# An Antibody Fv Against a KTSC Domain-Containing Protein

The target, a KTSC domain-containing protein from Burkholderiaceae: MQPYRNVAGNSGVTAFEILRDGIRVRFADGRTYLYTYRESGRTHVEQMKQRARAGRGLSSYISQTHVPYADKTDRRHD

The starting antibody Fv: VH: QVQLQQSGAELSKPGASVKMSCKASGYTFTYYAMHWIKQRPGQGLEWIGYIDPEVGYTEYNQNFKDKATLTADKSSSTAYMELSSLTSEDSAVYYCARLENSSSYWGQGTTLTVSS VL: DIQLTQSPSSLAVSAGDNVTMSCKSSQSLTLYPLPLNLLAWYQQKPGQSPKLLIYWASNRASGVPDRFTGSGSGTDFTLTISRVQVEDLAIYYCHQMYNGQTFGGGTKLEIK

The two are predicted to dock like this:
């Protein structure tokens, strides 16, 4: 995964990975969420990729539009 | 160390414009937004907006869209705020700040006095 | 716009007291899909710039004493200062970055 710039400073997102038909997003609590064309919709995924590359607006986009995710990895079981 | 050094106090007349500066040091200027905050005497904090210095993208509080203009100069690591059509309501301390989830860095403030 | 309403507007206590102050948001600050709340608390001492105390509702910023405790979720948040000290004289602001930026009106803490 590559680091998310978090330009505005308000993001709960720390890293992301661009996939052919999706995007994987890591949040500040260590959880990783997978968003795909199938589960999340192509429009949402492409909007998320654009914001991820720009380093701003990704977290607020996900939260305000309530983008459904395909899968998540929970890192709280330490 | 992260430091935000703001320009000195300003005395202006109603109807004029003023441009103040915020020089950043101790970090990569273009990686973080620069926020601006107004505080009138005896009043609370009011967010004005931010600029992404990498590309010049700005967001403004709706109340300041016709009042404030934010710019940045990458070569000097300096953010600027211009206030136009000054009135007595613009008399305040103005802060620049780098605001993050777990940390914040504030300039010392620039005092603007608008008087006839 | 998200409005933050702080109460009380001011209070005065003796050194050693515990104090509690409230911040209420006009809409939830909980970040989907996480249970993180994008609410911060700032301290501003007389003549100084604001200083971050608490982020994500309950996490202390670096160097902040453990007598400062943030709590709450969604729309209702609380800052508690246990065993208040003379140097805690300040105005305390809540701040949201969930959607745009908003500061609360502040709570002024005085020490008798």
């Amino acid at each position: 995964m590559q680091p998310y710039r978090n330009v505005a400073g308000n993001s709960g997102v720390t890293a992301f990975e661009i996939l052919r038909d999706g995007i994987r997003v890591r949040f500040a609590d260590g959880r990783t969420y997978l968003y795909t064309y199938r589960e999340s919709g192509r429009t949402h995924v492409e909007q998320m990729k654009q914001r991820a590359r720009a380093g701003r607006g990704l977290s607020s986009y996900i939260s305000q539009t309530h983008v459904p995710y395909a899968d998540k990895t929970d890192r709280r079981h330490d | 160390q992260v430091q935000l050094q703001q320009s000195g106090a300003e005395l202006s007349k109603p109807g004029a414009s003023v441009k103040m500066s915020c020089k950043a040091s101790g970090y990569t200027f273009t990686y973080y937004a620069m926020h601006w905050i107004k505080q009138r005497p005896g009043q609370g904090l009011e967010w004005i907006g931010y600029i992404d210095p990498e590309v010049g993208y700005t967001e403004y509080n709706q109340n300041f869209k016709d009042k404030a203009t934010l710019t940045a100069d990458k070569s000097s690591s300096t953010a600027y705020m211009e206030l136009s059509s000054l009135t007595s309501e613009d008399s305040a301390v103005y802060y620049c700040a780098r605001l993050e989830n777990s940390s914040s860095y504030w300039g010392q403030g620039t005092t603007l006095t608008v008087s006839s | 716009d998200i409005q933050l309403t702080q109460s009380p507007s001011s209070l005065a206590v003796s050194a050693g007291d515990n104090v509690t102050m409230s911040c209420k948001s006009s809409q939830s600050l909980t970040l989907y899909p996480l249970p993180l709340n994008l609410l911060a608390w700032y301290q501003q001492k007389p003549g100084q710039s604001p200083k971050l105390l608490i982020y994500w509702a309950s996490n202390r910023a670096s160097g902040v004493p453990d007598r400062f405790t943030g709590s709450g979720s969604g729309t209702d948040f609380t800052l508690t200062i246990s065993r208040v000290q003379v140097e805690d004289l300040a105005i305390y602001y809540c701040h949201q970055m969930y959607n745009g930026q908003t500061f609360g009106g502040g709570t002024k803490l005085e020490i008798k």

The site comprises a target loop from R5 to G12, a patch around F27, A28, D29 and Y33, and a stretch from R56 to Y69 that includes a helix. The heavy chain mainly grips the loop, while the light chain reaches all three regions. Residues are numbered sequentially along each chain, not by an antibody scheme. All structures, and all verdicts on whether a mutation strengthens, weakens or maintains binding, come from computation rather than experiment.

## 1. Light-chain L38N

Predicted affinity is essentially unchanged. In CDR-L1, leucine only grazes target N10, whereas asparagine hydrogen-bonds to its backbone. Light-chain W56 also gains contact with target G12, but light-chain Y98 loses its hydrogen bond to target S63, which may offset these gains. The starting design remains the current lead.

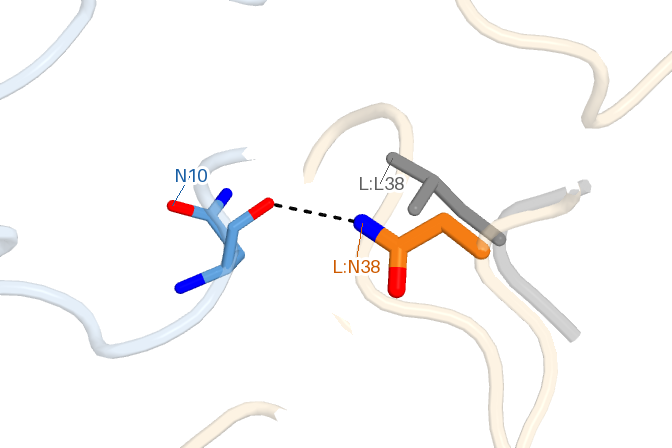
Light-chain L38N beside target N10, with the old side chain gray, the new one orange and target residues blue. The close-ups each come from a single predicted structure, whose polar contacts are dashed; some don't hold up in repeat predictions, and the text doesn't count them.

## 2. Heavy-chain E54D

The mutant draws level with the current lead in the prediction. Either acid at this CDR-H2 position only brushes target R5, so shortening the side chain probably matters little. The mutation is not kept.

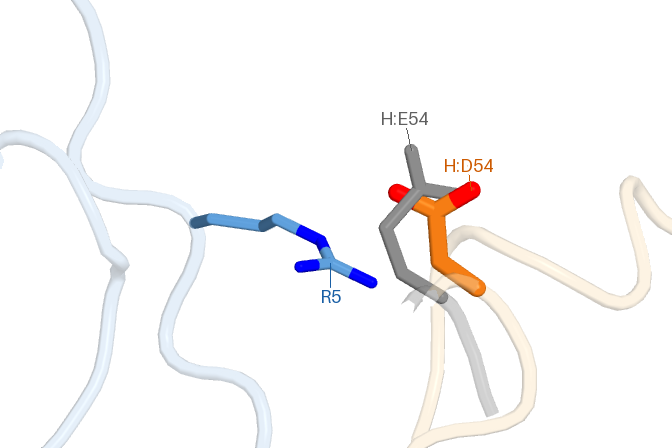
Heavy-chain E54D near target R5.

## 3. Heavy-chain D52N/V55A/E100K and light-chain Y98S

Predicted affinity decreases sharply, and the mutant cannot be placed reliably on the target. In the current lead, heavy-chain D52 (CDR-H2) forms salt bridges with target R5 and R56, which neutral asparagine cannot reproduce. Light-chain Y98 (CDR-L3) lies against target S63 and hydrogen-bonds to it, while heavy-chain V55 and E100 make only marginal contact. The lost charge is a plausible cause, but no mutation is isolated.

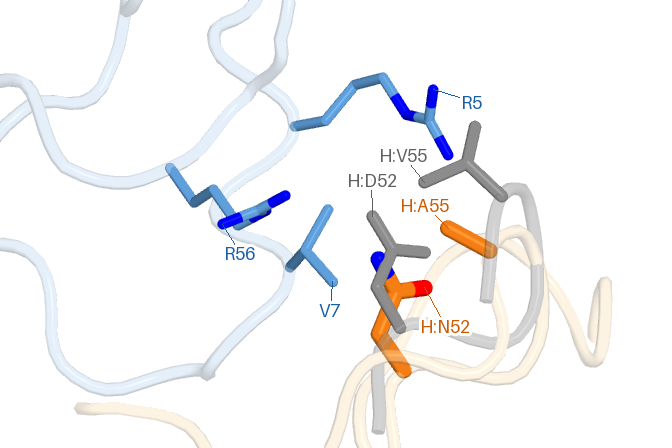
Heavy-chain D52N/V55A with target R5, V7 and R56.

## 4. Heavy-chain N101Y

The prediction shows no real change. Asparagine in CDR-H3 touches target N10 and hydrogen-bonds to the backbone of S11. Tyrosine gives up both interactions but retains the backbone-to-backbone bond with target G9, suggesting that the main chain matters most here. The current lead stands.

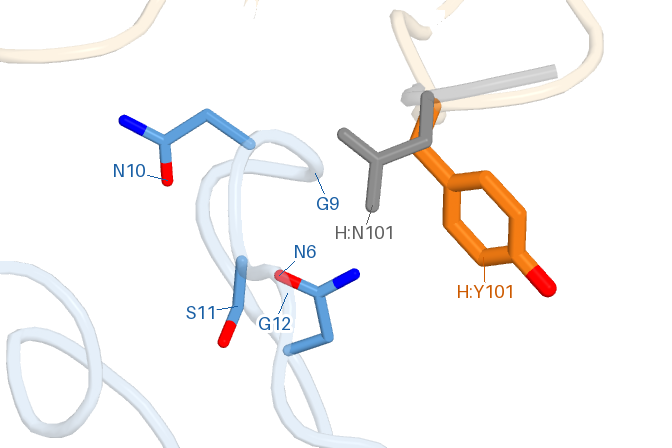
Heavy-chain N101Y beside target N6 and G9 through G12.

## 5. Heavy-chain D52P/E54Q

This mutant comes out far behind in the prediction, with no dependable binding geometry. Both CDR-H2 acids are gone, including the one that pairs with target R5 and R56. Proline also restricts the backbone, so charge loss and loop distortion are both possible explanations.

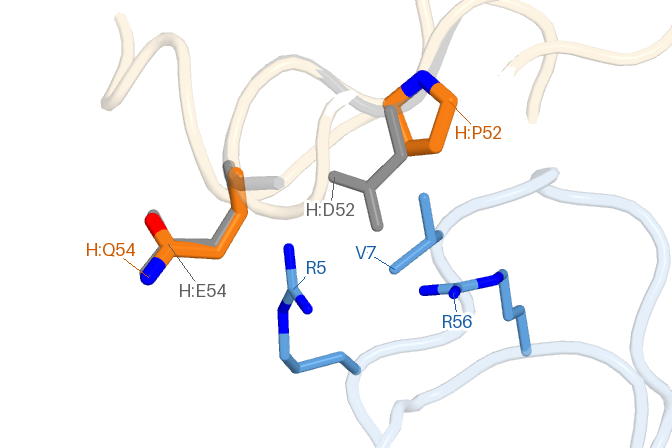
Heavy-chain D52P/E54Q laid onto the earlier design's pose, with target R5, V7 and R56.

## 6. Heavy-chain Y57G/N101D and light-chain Y32G/M97E

The computation scores this mutant far below the current lead and finds no trustworthy complex. Glycines remove heavy-chain Y57 (CDR-H2), which rests against target R56, and light-chain Y32 (CDR-L1), which contacts target I62, S63, H66 and V67. The other mutations put acids where the CDR3 loops meet target G9 and N10. Lost aromatic surface or poorly accommodated charge could each be responsible.

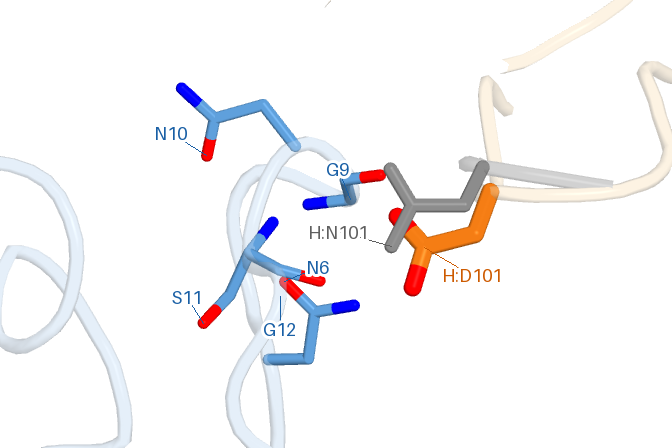
Heavy-chain N101D laid onto the earlier design's pose, with target N6 and G9 through G12.

## 7. Light-chain T30L/L31I/L34F/M97R

Predicted affinity increases, and the mutant becomes the current lead. In CDR-L3, R97 preserves methionine's contacts with target G9 and N10 and adds hydrogen bonds to the backbone of A8 and G9. Arginine's long, donor-rich side chain is well suited to reaching backbone carbonyls.

In CDR-L1, position 30 loses its faint contact with target S63, and position 31 shifts from target S59 to S63. F34 retains target F27 and D29 but loses Y33. Elsewhere, heavy-chain D52 loses its bridge to target R56, and light-chain Y32 loses some contact with target S63 and V67. The arginine is an attractive explanation for the gain, though it is not tested alone.

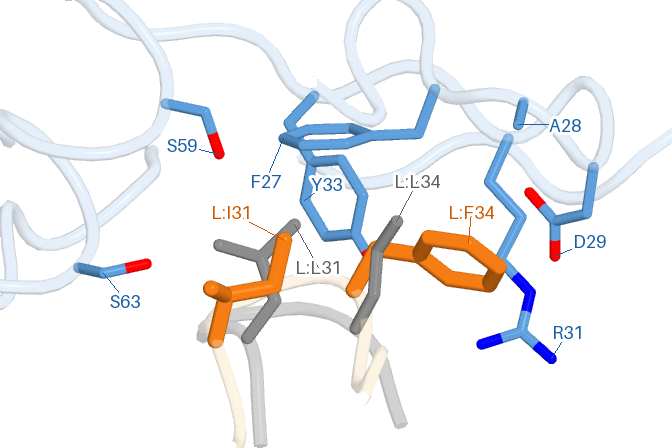
Light-chain L34F/L31I with target F27, A28, D29, R31, Y33, S59 and S63.

## 8. Heavy-chain H35L

The mutant comes out behind in the prediction. Histidine in CDR-H1 hydrogen-bonds to the backbone of target A8, whereas the nonpolar leucine makes no persistent contact. Heavy-chain D52 regains its bridge to target R56, but this apparently does not compensate. Histidine stays.

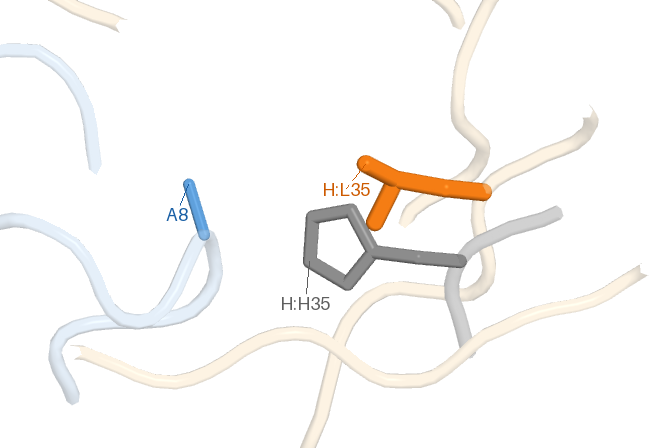
Heavy-chain H35L beside target A8.

## 9. Heavy-chain A33L/L99H and light-chain W56M/R97H

Predicted affinity decreases steeply, leaving the complex uncertain. Heavy-chain A33 (CDR-H1) sits against target V7, where leucine may be too large, and heavy-chain L99 (CDR-H3) skirts target A8 and G9. Light-chain W56 (CDR-L2) covers target A28, and histidine at light-chain 97 lacks arginine's reach. Their separate effects cannot be resolved.

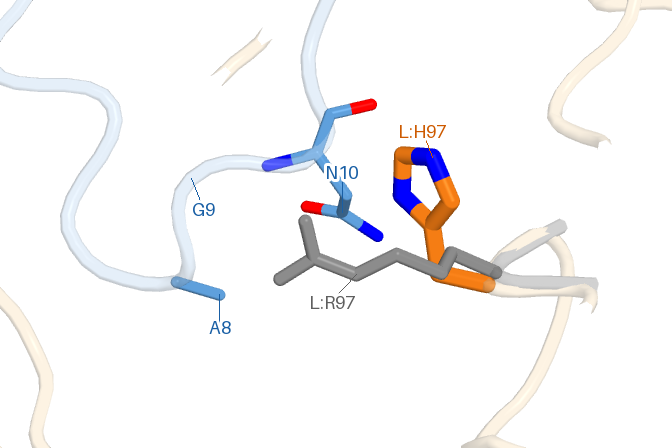
Light-chain R97H laid onto the earlier design's pose, with target A8, G9 and N10.

## 10. Heavy-chain A33G/D52Q and light-chain P33L/N99H

The prediction puts this mutant far behind, without a credible docked structure. It alters heavy-chain A33 and D52, which both touch target V7, and removes the acid paired with target R5. It also replaces light-chain P33 (CDR-L1), whose ring nestles against target F27, Y33 and Y69. Light-chain N99 (CDR-L3) has no stable contact to lose. Replacing D52 again accompanies a large drop, but again among other mutations.

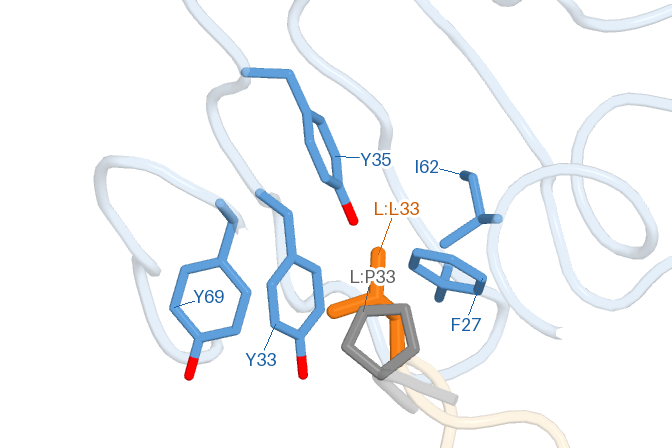
Light-chain P33L laid onto the earlier design's pose, with target F27, Y33, Y35, I62 and Y69.

## 11. Heavy-chain N101L and light-chain R97M

In the computation, this pair scores below the current lead. Heavy-chain L101 keeps the backbone bond to target G9 but trades the hydrogen bond to S11 for simple packing. Light-chain M97 forfeits the hydrogen bonds to target A8 and G9. Since heavy-chain 101 tolerated tyrosine earlier, losing the arginine is the likelier cause.

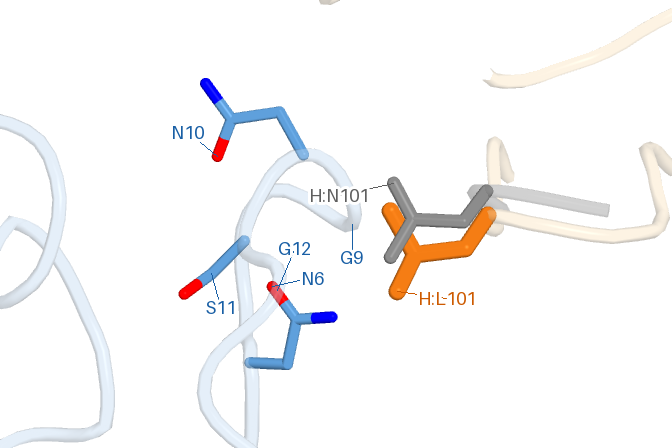
Heavy-chain N101L beside target N6 and G9 through G12.

## 12. Light-chain Y98P

Predicted affinity decreases by a wide margin. The contacts do not explain this: tyrosine now only skims target S60 and S63, proline still skims S60, and several contacts appear elsewhere. Proline may strain CDR-L3 immediately beside light-chain R97. Tyrosine is retained.

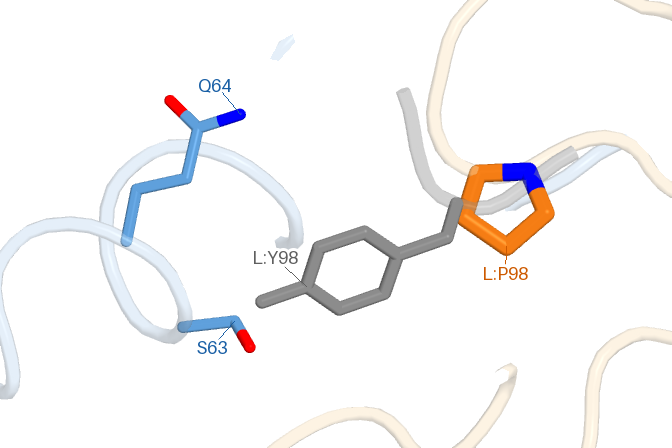
Light-chain Y98P near target S63 and Q64.

## 13. Heavy-chain E100R

This mutant comes out ahead in the prediction and becomes the current lead. Glutamate in CDR-H3 hardly reaches target G9. Arginine lies along target N6 and G9 and hydrogen-bonds to the backbone of R5 and N6. The gain belongs to this single mutation, probably because arginine donates hydrogen bonds to carbonyls that a charged glutamate cannot satisfy.

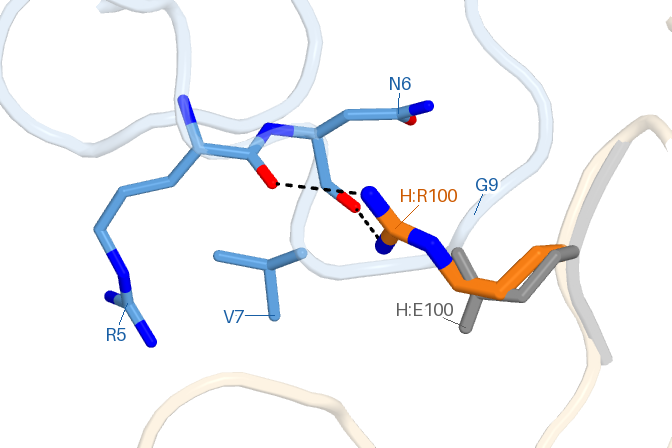
Heavy-chain E100R with target R5, N6, V7 and G9.

## 14. Heavy-chain E54D/R100G and light-chain F34I/R97M

Predicted affinity decreases, so the current lead stands. Removing both arginines eliminates their side-chain hydrogen bonds to the target loop, the most likely reason. Heavy-chain D54 remains peripheral. Light-chain I34 adds contact with target Y33, but its effect cannot be separated here.

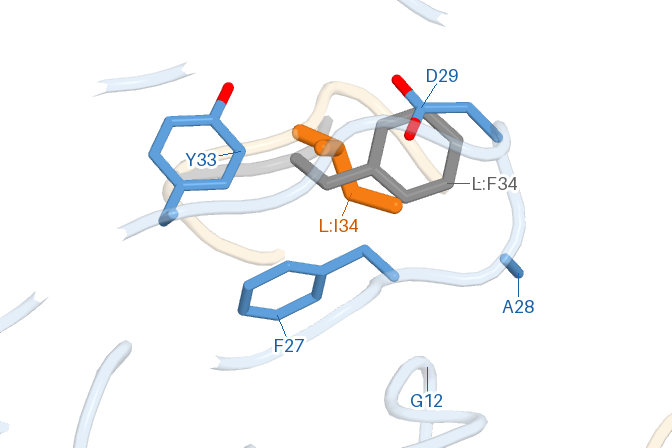
Light-chain F34I with target G12, F27, A28, D29 and Y33.

## 15. Heavy-chain E54D and light-chain N99K

The mutant ties with the current lead in the prediction. Before and after, heavy-chain 54 lies at the fringe of target R5, and light-chain 99 at the fringe of target Q64. Neither gains a useful interaction, and neither mutation is kept.

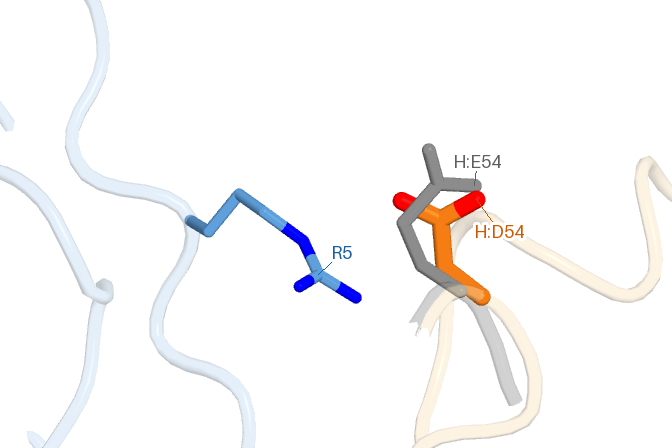
Heavy-chain E54D near target R5.

## 16. Heavy-chain Y31V and light-chain F34I

The computation scores this mutant above the current lead, and both mutations are kept. Heavy-chain 31 (CDR-H1) makes only glancing contact with target R5 as either residue. Light-chain I34 retains target F27 and D29 and adds Y33, while light-chain P33 loses target Y69. The smaller, branched side chain may fit this patch better than phenylalanine, although neither mutation is isolated.

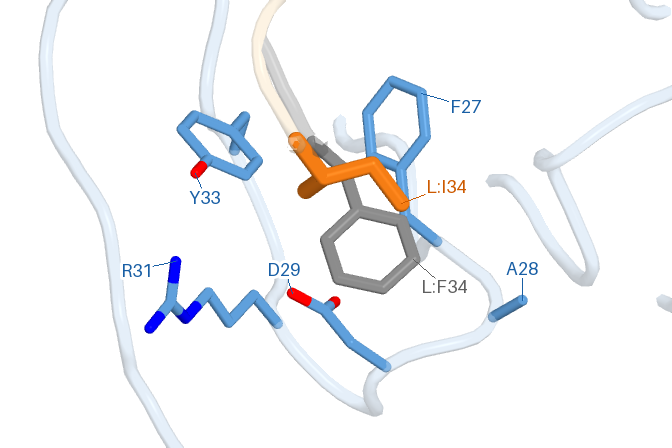
Light-chain F34I with target F27, A28, D29, R31 and Y33.

## What the target wants

Mutant 16 is the best design overall, with a confidently modelled interface and predicted affinity far above the start. It carries heavy-chain Y31V/E100R and light-chain T30L/L31I/L34I/M97R.

Its sequence: VH: QVQLQQSGAELSKPGASVKMSCKASGYTFTVYAMHWIKQRPGQGLEWIGYIDPEVGYTEYNQNFKDKATLTADKSSSTAYMELSSLTSEDSAVYYCARLRNSSSYWGQGTTLTVSS VL: DIQLTQSPSSLAVSAGDNVTMSCKSSQSLLIYPIPLNLLAWYQQKPGQSPKLLIYWASNRASGVPDRFTGSGSGTDFTLTISRVQVEDLAIYYCHQRYNGQTFGGGTKLEIK

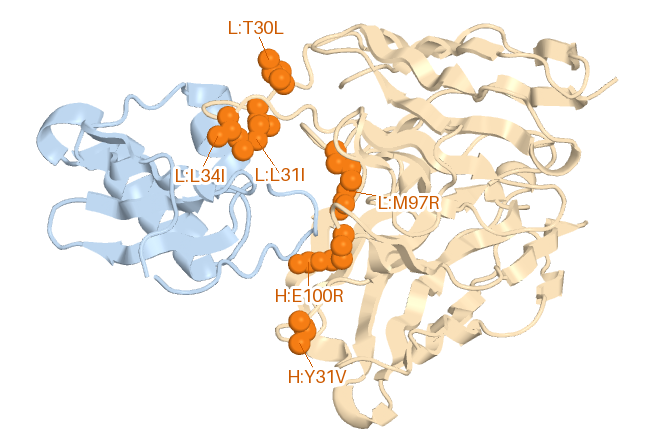
The final complex, with the target pale blue, the binder pale orange and side chains that differ from the start as orange spheres.

The predictions chiefly favor hydrogen bonding to the backbone of the target's R5–G12 loop. Arginine at heavy-chain 100 and histidine at heavy-chain 35 have support from single mutations, and arginine at light-chain 97 from combinations. Heavy-chain 101 appears to contribute mainly through its backbone.

With less direct evidence, they favor an acid at heavy-chain 52 facing target R5, and a small heavy-chain A33 against V7. Aromatics remain at heavy-chain 50 and 57 and light-chain 32 and 56. Light-chain P33 and an aliphatic residue at 34 cover target F27 and Y33.

The predictions disfavor proline at light-chain 98, leucine at heavy-chain 35, and combinations that remove heavy-chain D52 or the introduced arginines. The peripheral swaps at light-chain 38 and 99, and between acids at heavy-chain 54, offer no computed benefit.